The surface this antibody Fv covers is a patch of helices and adjoining loops, where charged side chains lie among hydrophobic ones. It belongs to a response regulatory domain-containing protein from Actinomycetes.

Target sequence: MIRIMLLDDQPLLRNGFRTLLDAEDDMQVVAEGADGQEGLALARQHRPDLALVDIQMPVMDGIETTRRVAADPELAEMRVVILTNYGFDEYVFHALRAGAAGFLVKDIEPADLLHSVRVAARGDALLAPSITRMLISRYVAQPLGPEASGGWRS

Starting antibody: VH: QVQLQESGPGLVKPSETLSVTCTVSGGSISNILSEYGWIRQPPGKGLEWIGSILPIGITYYNPSLKSRVTISVDTSKNQFSLKLSSVTAADTAVYYCARRDYRMKTKKKGFRWELEVHWGQGTLVTVSS VL: DIQMTQSPSTLSASVGDSVTITCRASQSILVFLAWYQQKPGKAPKLLIYKATYLQSGVPSRFSGSGSGTEFTLTISSLQPDDFATYYCQQSYGLTFTFGQGTKLEIK

Predicted structure:
């Protein structure tokens, strides 16, 4: 049983993820919160295996939440997967620097979400083939402006 | 075994642009889990971080240098470069390039991100008339 | 910008001693601190990352501790190879900041 916490300040989106995850026999949403400060308290109380954490939240955002999870010895076994509206921006490196297990784009297909949750819960690599493919397709398919590239070419 | 090698001009005149290039071997510069940076050290003094460039081209610069610094990548040559404009004698330093690599180690109870940092040997750039 | 202050600036010790170097941040950086060793004419070498994690190949006589704003590097049973300059570096923010350095000299 994969025990999941959801952190997102948008109730309809949070309910959608909850419904999808709870339908699986091997998954259970055990906690929900609207910000990172609430999420840290819930994580200490419920000790989930995995947290799906939105970037943009009031009070404490998802990056700072991830940093505080990484700094808390009581949460050493919990994995944080960041939810983002974009799959290629600087949040990849902010998440890595903060200790996130991975990231997902919010418009991810349901089957890919369920697979990613299982990969992350096993402690497998952040860049498992399914997650890596999503990152590569977002980078390769999206043109960067000349100034935004900083000298990079896709 | 990633290796980095700086190449630079040795001597630059005041008010000109300092340019140093870092060549990466033993690994691709296009790795999305890598971050590339420039650090300098004036003779007899401490380390100063200049800036970094991410794989997608986003840069972060030391605020005290931001107006004069450009960092760029040339993936076809597996190189990244530093340009510092309007130099003075205060810019005399050993210039280092570095690569930060994040690697996941899977363990039976979970995983851990390990950090590796690879440094070039440094190249001295002197600003003098 | 996050300021990093090291103390002491210079430390004298003998082979076999244990020494402690401290690093203080101007604001909380949680555990996002690294320690580097640098010998004259050489590039810095990463010793410890995330305050307490020992880099592969670094002897176990090196240890780090701390969180928030105060961090320590402890070197037990000093060896001749340990006499060098040590730098802390924060990686909490978007920019990185080094401490001023601590020169460890043979007494």
């Amino acid at each position: 049983m994969i025990r999941i916490m959801l952190l997102d300040d948008q109730p309809l989106l949070r309910n959608g993820f909850r419904t999808l995850l709870d339908a699986e026999d091997d998954m259970q949403v055990v906690a929900e919160g609207a910000d990172g400060q609430e999420g840290l308290a819930l994580a200490r109380q419920h000790r989930p295996d995995l947290a799906l954490v939105d970037i943009q939240m009031p009070v404490m955002d998802g990056i700072e939440t991830t940093r505080r999870v990484a700094a808390d010895p009581e949460l050493a076994e919990m994995r944080v997967v960041i939810l983002t509206n974009y799959g290629f921006d600087e949040y990849v490196f902010h998440a890595l620097r903060a200790g996130a297990a991975g990231f997902l784009v919010k418009d991810i297909e349901p089957a890919d979400l369920l697979h990613s949750v299982r990969v992350a819960a096993r402690g497998d690599a952040l860049l498992a083939p399914s997650i890596t493919r999503m990152l590569i397709s977002r980078y390769v398919a999206q043109p960067l402006g000349p100034e935004a590239s900083g000298g990079w070419r896709s | 075994q990633v290796q980095l090698q700086e190449s630079g001009p040795g001597l630059v005149k005041p008010s000109e642009t300092l340019s140093v290039t870092c060549t990466v071997s033993g690994g691709s510069i296009s790795n999305i889990l890598s971050e590339y940076g420039w650090i300098r050290q004036p003779p007899g003094k401490g380390l100063e971080w200049i800036g970094s460039i991410l794989p997608i081209g986003i840069t972060y610069y030391n605020p005290s240098l931001k107006s004069r610094v450009t960092i760029s990548v040339d993936t076809s040559k597996n190189q990244f470069s530093l340009k510092l404009s309007s130099v003075t004698a205060a810019d005399t330093a050993v210039y280092y390039c570095a690569r930060r690599d994040y690697r996941m180690k899977t363990k039976k109870k979970g995983f851990r991100w390990e950090l590796e940092v690879h440094w070039g040997q440094g190249t001295l750039v002197t600003v003098s008339s | 910008d996050i300021q990093m202050t090291q103390s002491p600036s210079t430390l004298s010790a003998s082979v076999g001693d244990s020494v402690t170097i401290t690093c203080r941040a101007s604001q909380s950086i949680l555990v996002f601190l690294a320690w580097y060793q640098q010998k004259p004419g050489k590039a810095p070498k990463l010793l410890i990352y995330k305050a307490t994690y020992l880099q592969s190949g670094v002897p176990s006589r090196f240890s780090g501790s701390g969180s928030g704003t105060e961090f320590t590097l402890t070197i037990s049973s000093l060896q001749p190879d340990d006499f060098a300059t040590y730098y802390c570096q924060q990686s909490y923010g978007l920019t990185f900041t080094f401490g001023q350095g601590t020169k460890l000299e043979i007494k």

All structures and binding outcomes here come from computation, and none has been measured. Residues are numbered sequentially along each chain, not by an antibody scheme. Each trial alters the template, meaning the best design so far, and is judged against it.

## Trial 1: Heavy-chain S30

The first mutation is S to N at position 30 of the heavy chain, a CDR-H1 site with no steady target contact. Computed binding stays about level, and the template stands. The asparagine only grazes target W152. As the pose shifts, other heavy-chain residues gain contacts while heavy-chain K109 loses its salt bridge to target E77, so gains and losses may cancel.

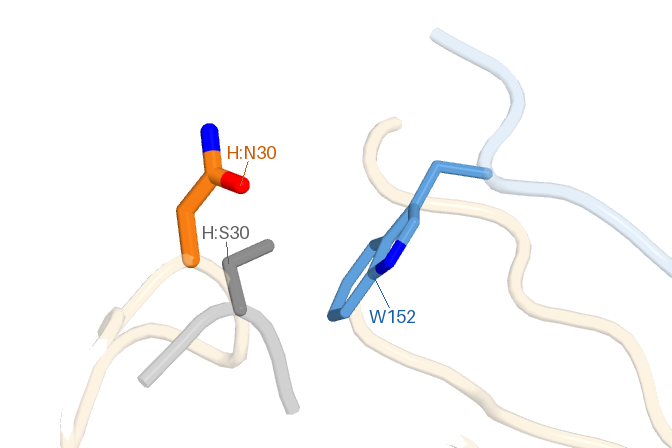
Heavy-chain S to N at position 30 beside target W152, with the old side chain gray, the new one orange and the target blue. These views use one predicted model apiece and draw its polar contacts as dashes; the text counts only contacts that most of the models share.

## Trial 2: Heavy-chain E35

Heavy-chain E35 rests against target F93 and forms a salt bridge with target R97. Changing E to Y at position 35 is predicted to diminish binding sharply, and no reliable pose emerges. A neutral, bulky ring cannot pair with arginine as a carboxylate does, which probably accounts for the loss.

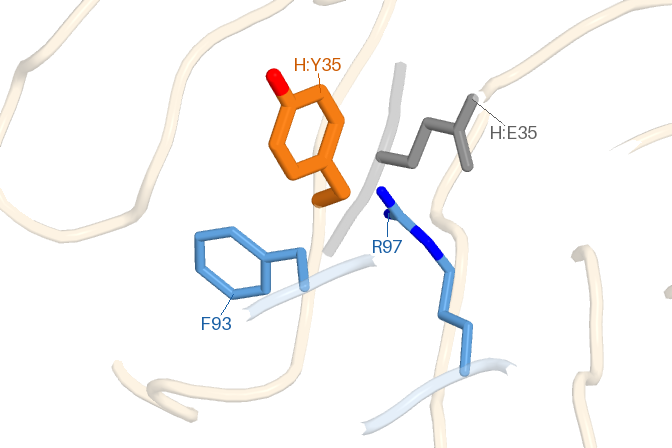
Heavy-chain E to Y at position 35, with target F93 and R97.

## Trial 3: Light-chain V31

In CDR-L1, light-chain V31 lies against target A71. With V to Y at position 31, the antibody is predicted to bind worse. Its placement on the target becomes uncertain, but one plausible explanation is that a large ring lacks room so close to the helix.

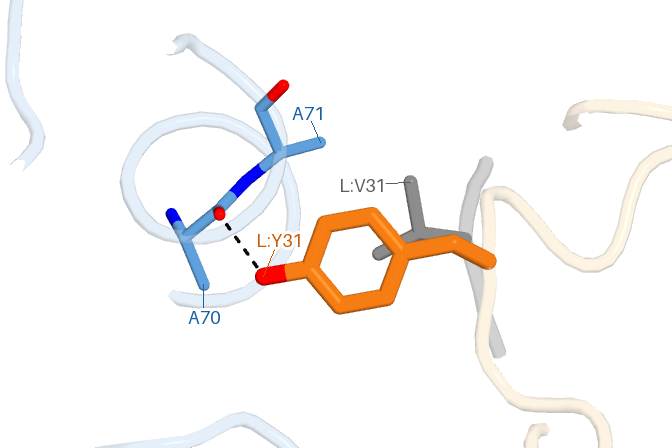
Light-chain V to Y at position 31, with target A70 and A71.

## Trial 4: Heavy-chain F111 and light-chain F96

This trial pairs heavy-chain F to E at position 111 with light-chain F to Y at position 96. The first phenylalanine covers target A101 and G123, and the second meets target R97. Computed binding goes down steeply, leaving no dependable pose. A charge on a nonpolar patch could be costly, as could a hydroxyl crowded beside the arginine, but the two effects cannot be separated.

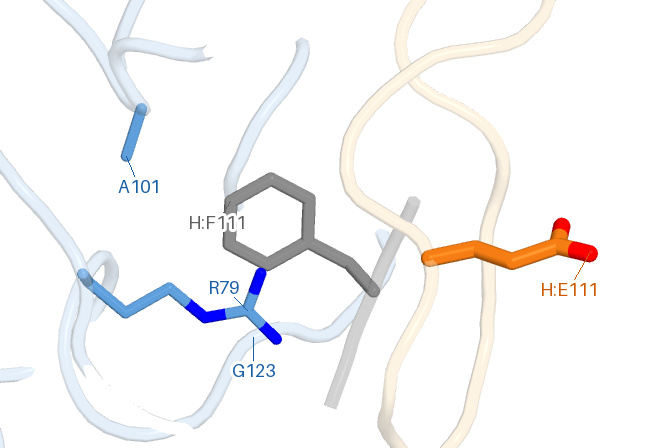
Heavy-chain F to E at position 111, with target R79, A101 and G123.

## Trial 5: Heavy-chain P55 and light-chain L30

Heavy-chain P to Y at position 55 comes with light-chain L to E at position 30. The proline has no steady target contact, while the leucine spans target R67, R68 and A71. The pair is predicted to bind far worse, and the complex cannot be placed with confidence. Glutamate might seem suited to nearby arginines, yet it sacrifices hydrophobic contact with their stems. Losing the proline could also loosen CDR-H2.

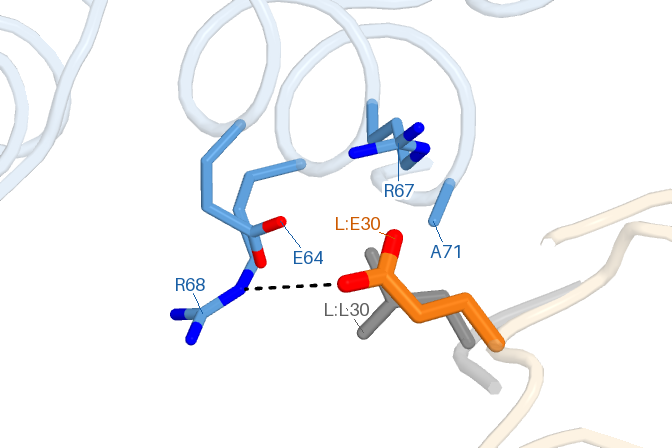
Light-chain L to E at position 30, with target E64, R67, R68 and A71.

## Trial 6: Light-chain V31 again

The light-chain valine against target A71 now changes from V to M at position 31. This is predicted to diminish binding greatly, with no trustworthy pose. Methionine and tyrosine both reach farther than valine, suggesting that the site prefers a compact residue, although size does not explain why methionine fares worse.

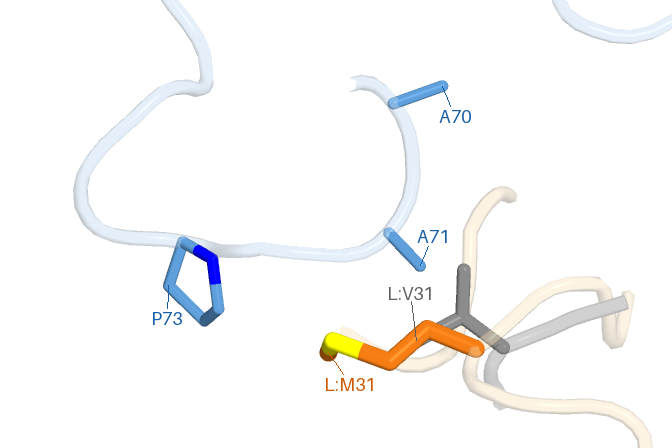
Light-chain V to M at position 31, with target A70, A71 and P73.

## Trial 7: Light-chain Y92

Light-chain Y92, in CDR-L3, hydrogen-bonds to target E64 and holds target R67 through both packing and a backbone hydrogen bond. After Y to N at position 92, computed binding falls a long way and the pose is unresolved. Asparagine can form hydrogen bonds, but it likely lacks the reach and broad face needed to serve both partners.

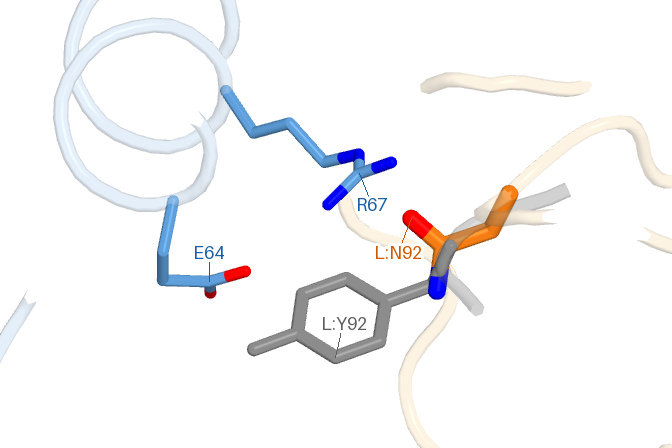
Light-chain Y to N at position 92, with target E64 and R67.

## Trial 8: Heavy-chain N31

Heavy-chain N31 makes no lasting contact with the target. The mutation N to D at position 31 is predicted to boost binding, and this design becomes the template. The pose shifts, but aspartate has no steady partner either, so its contacts do not explain the gain. An effect on loop shape or longer-range electrostatics is possible.

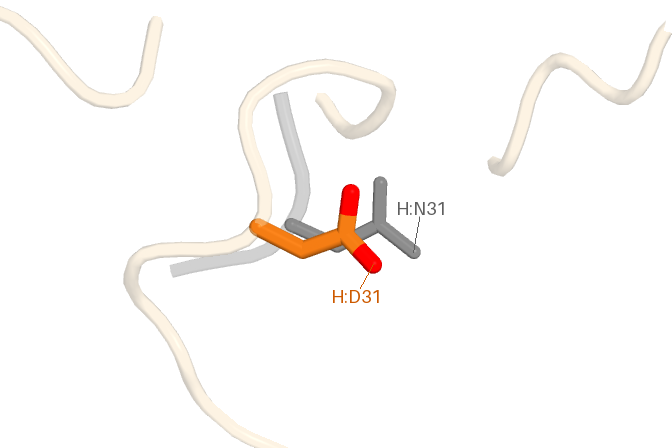
Heavy-chain N to D at position 31, with no target residue close enough to be drawn.

## Trial 9: Heavy-chain Y60

Heavy-chain Y60 lies against target E90 and H94 and hydrogen-bonds to both. Removing its hydroxyl, by Y to F at position 60, gives a design predicted to bind much worse. In a shifted pose the ring contacts target H94 and R97, but those hydrogen bonds are gone. New contacts elsewhere do not compensate, which points to the hydroxyl as an important polar anchor.

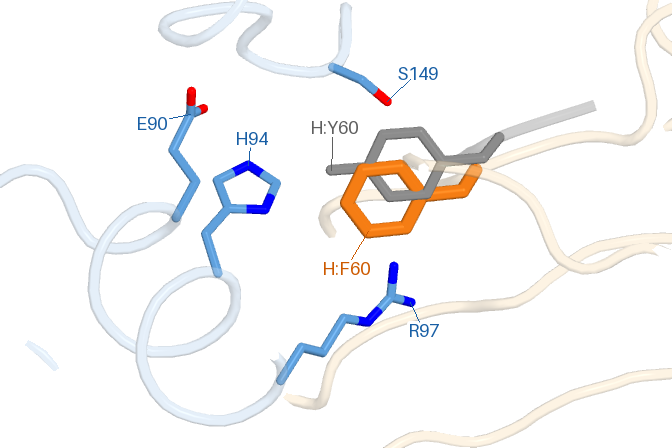
Heavy-chain Y to F at position 60, with target E90, H94, R97 and S149.

## Trial 10: Heavy-chain I58 and F111

The heavy chain takes I to R at position 58 and F to Y at position 111. In the current template, the isoleucine touches target E90 and the phenylalanine touches target R79 and A101. Computed binding goes down. The pose moves, the arginine forms a salt bridge with target E90, and the tyrosine keeps the old ring's partners. The cost of stripping water from the new polar groups may outweigh the bridge, though neither mutation is tested alone.

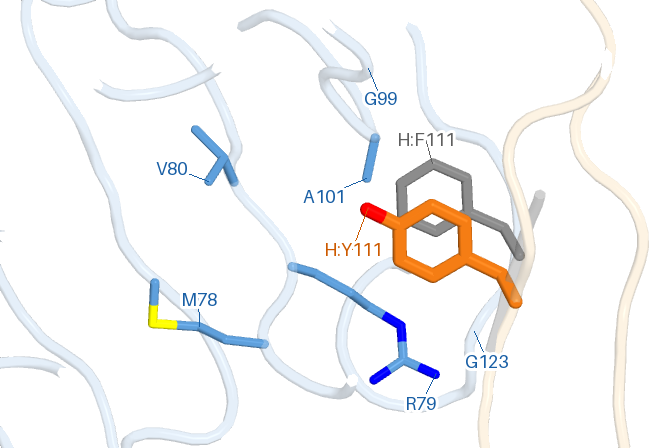
Heavy-chain F to Y at position 111, with target residues including R79, A101 and G123.

## Trial 11: Heavy-chain I32 and light-chain F32

Heavy-chain I to S at position 32 accompanies light-chain F to L at position 32. The isoleucine brushes target F93, R133 and I136, and the phenylalanine sits against target R67 and A98. Together they are predicted to diminish binding severely, and no firm pose is found. Both shrink hydrophobic side chains, so either could leave a gap in the packing.

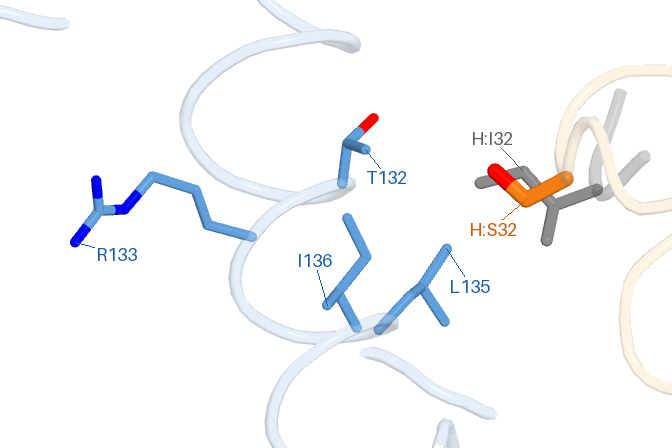
Heavy-chain I to S at position 32, with target T132, R133, L135 and I136.

## Trial 12: Heavy-chain L54 and I56

In heavy-chain CDR-H2, L to I at position 54 joins I to S at position 56. The leucine contacts target F93, and the isoleucine contacts target D89 and W152. The result is predicted to bind far worse. The pose shifts and the new isoleucine still meets target F93, but the serine merely skims target L144. Lost packing at position 56 is a likely contributor.

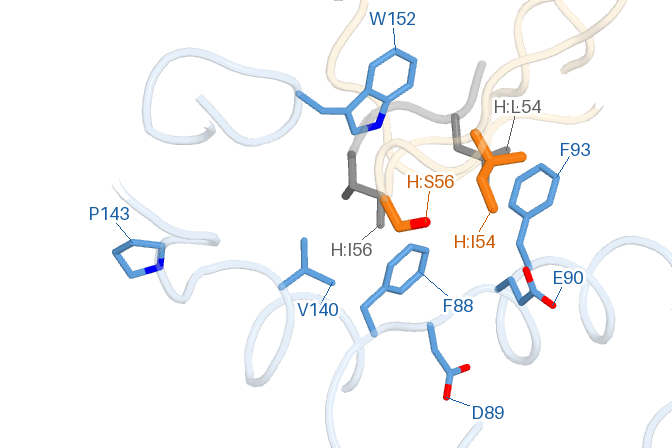
Heavy-chain L to I at position 54 and I to S at position 56, with target residues including D89, F93 and W152.

## Trial 13: Heavy-chain I32 and T106

The heavy chain receives I to A at position 32 and T to I at position 106. The original residues make only light contact, the isoleucine with target F93, R133 and I136 and the threonine with target D124. Computed binding drops heavily, without a credible pose. Both designs that shorten heavy-chain I32 fare badly, hinting that its bulk matters, but each carries another mutation.

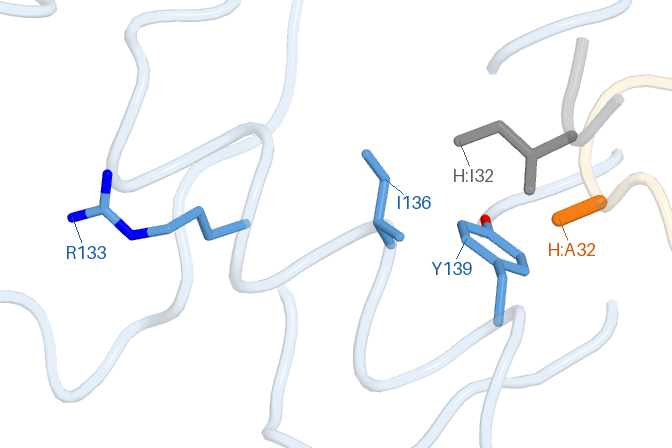
Heavy-chain I to A at position 32, with target R133, I136 and Y139.

## Trial 14: Heavy-chain L54 alone

Here heavy-chain L to I at position 54, against target F93, is the only mutation. It is predicted to diminish binding. That contact survives, but the pose shifts and heavy-chain Y60 loses its hydrogen bond to target E90 and its packing against target H94. Branching nearer the backbone seems to disturb this neighbouring anchor. The larger loss in trial 12 suggests that serine at position 56 adds its own penalty.

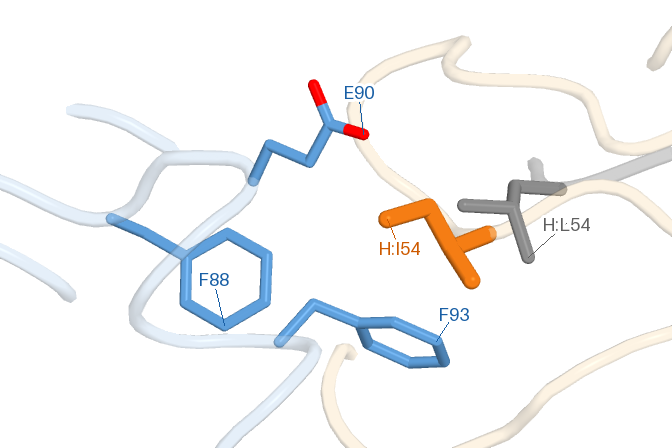
Heavy-chain L to I at position 54, with target F88, E90 and F93.

## Trial 15: Heavy-chain T106

Heavy-chain T106, in CDR-H3, just reaches target D124. With T to F at position 106, computed binding is essentially unchanged, and the template is kept. The ring settles against target G123 and D124, and light-chain S91 gains a backbone hydrogen bond to target R97. The site appears to accept bulk without rewarding it, perhaps because the ring remains partly exposed.

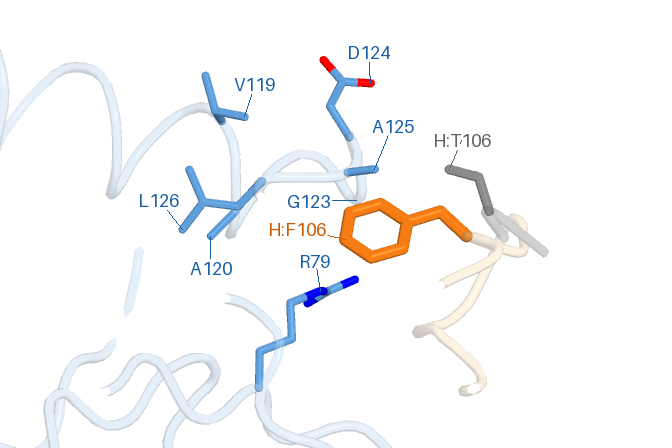
Heavy-chain T to F at position 106, with target residues including G123 and D124.

## Trial 16: Heavy-chain T59 and light-chain L94

Heavy-chain T to S at position 59 is combined with light-chain L to Y at position 94. The threonine grazes target S149, and the leucine leans on target H94. This design is predicted to bind better and becomes the template. The serine lightly touches target S149 and G150, while the tyrosine keeps the contact with target H94. An aromatic ring may suit the histidine better, but neither mutation can be credited separately.

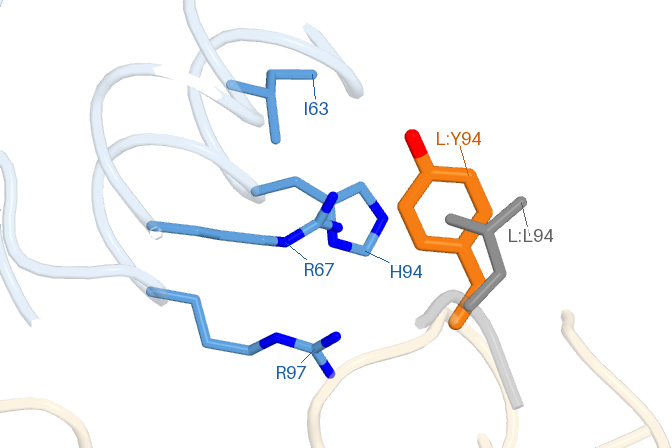
Light-chain L to Y at position 94, with target I63, R67, H94 and R97.

## The resulting design

The best design carries heavy-chain N to D at position 31, heavy-chain T to S at position 59 and light-chain L to Y at position 94. It is predicted to bind far better than the starting antibody, with moderate confidence in the modelled interface.

Final antibody: VH: QVQLQESGPGLVKPSETLSVTCTVSGGSISDILSEYGWIRQPPGKGLEWIGSILPIGISYYNPSLKSRVTISVDTSKNQFSLKLSSVTAADTAVYYCARRDYRMKTKKKGFRWELEVHWGQGTLVTVSS VL: DIQMTQSPSTLSASVGDSVTITCRASQSILVFLAWYQQKPGKAPKLLIYKATYLQSGVPSRFSGSGSGTEFTLTISSLQPDDFATYYCQQSYGYTFTFGQGTKLEIK

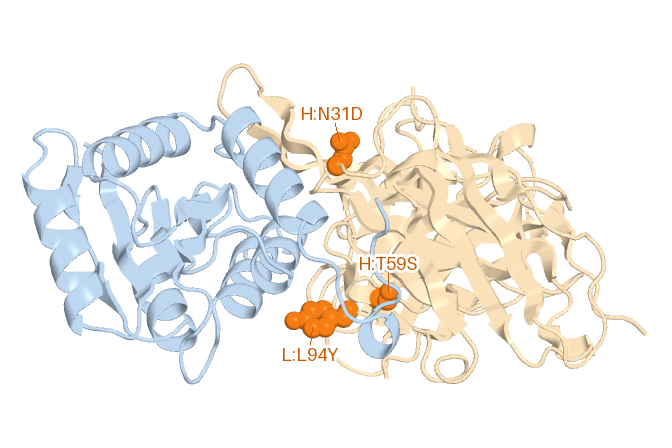
The whole final complex, with the target pale blue, the antibody pale orange and side chains that differ from the start as orange spheres.

## What this target wants

The predictions favor precise polar partners along the target helix bearing E90, F93, H94 and R97. These are glutamate at heavy-chain 35 for the arginine and tyrosine at heavy-chain 60 for the glutamate and histidine, supported by leucine at heavy-chain 54 against the phenylalanine. On the helix bearing target E64, R67 and A71, they favor tyrosine at light-chain 92 and compact valine at light-chain 31.

Evidence from paired mutations, which is less certain, supports keeping the hydrophobic residues at heavy-chain 32, 56, 58 and 111 and light-chain 30, 32 and 96. Heavy-chain M104 and W113 also contact the target but are untested. Aspartate is favored at heavy-chain 31, as is serine at heavy-chain 59 together with tyrosine at light-chain 94.

The changes to avoid, on these predictions, are removing the anchoring carboxylate or hydroxyl, enlarging the residue against target A71, and trading hydrophobic packing for small or charged side chains. An added contact, even a salt bridge, need not raise computed binding.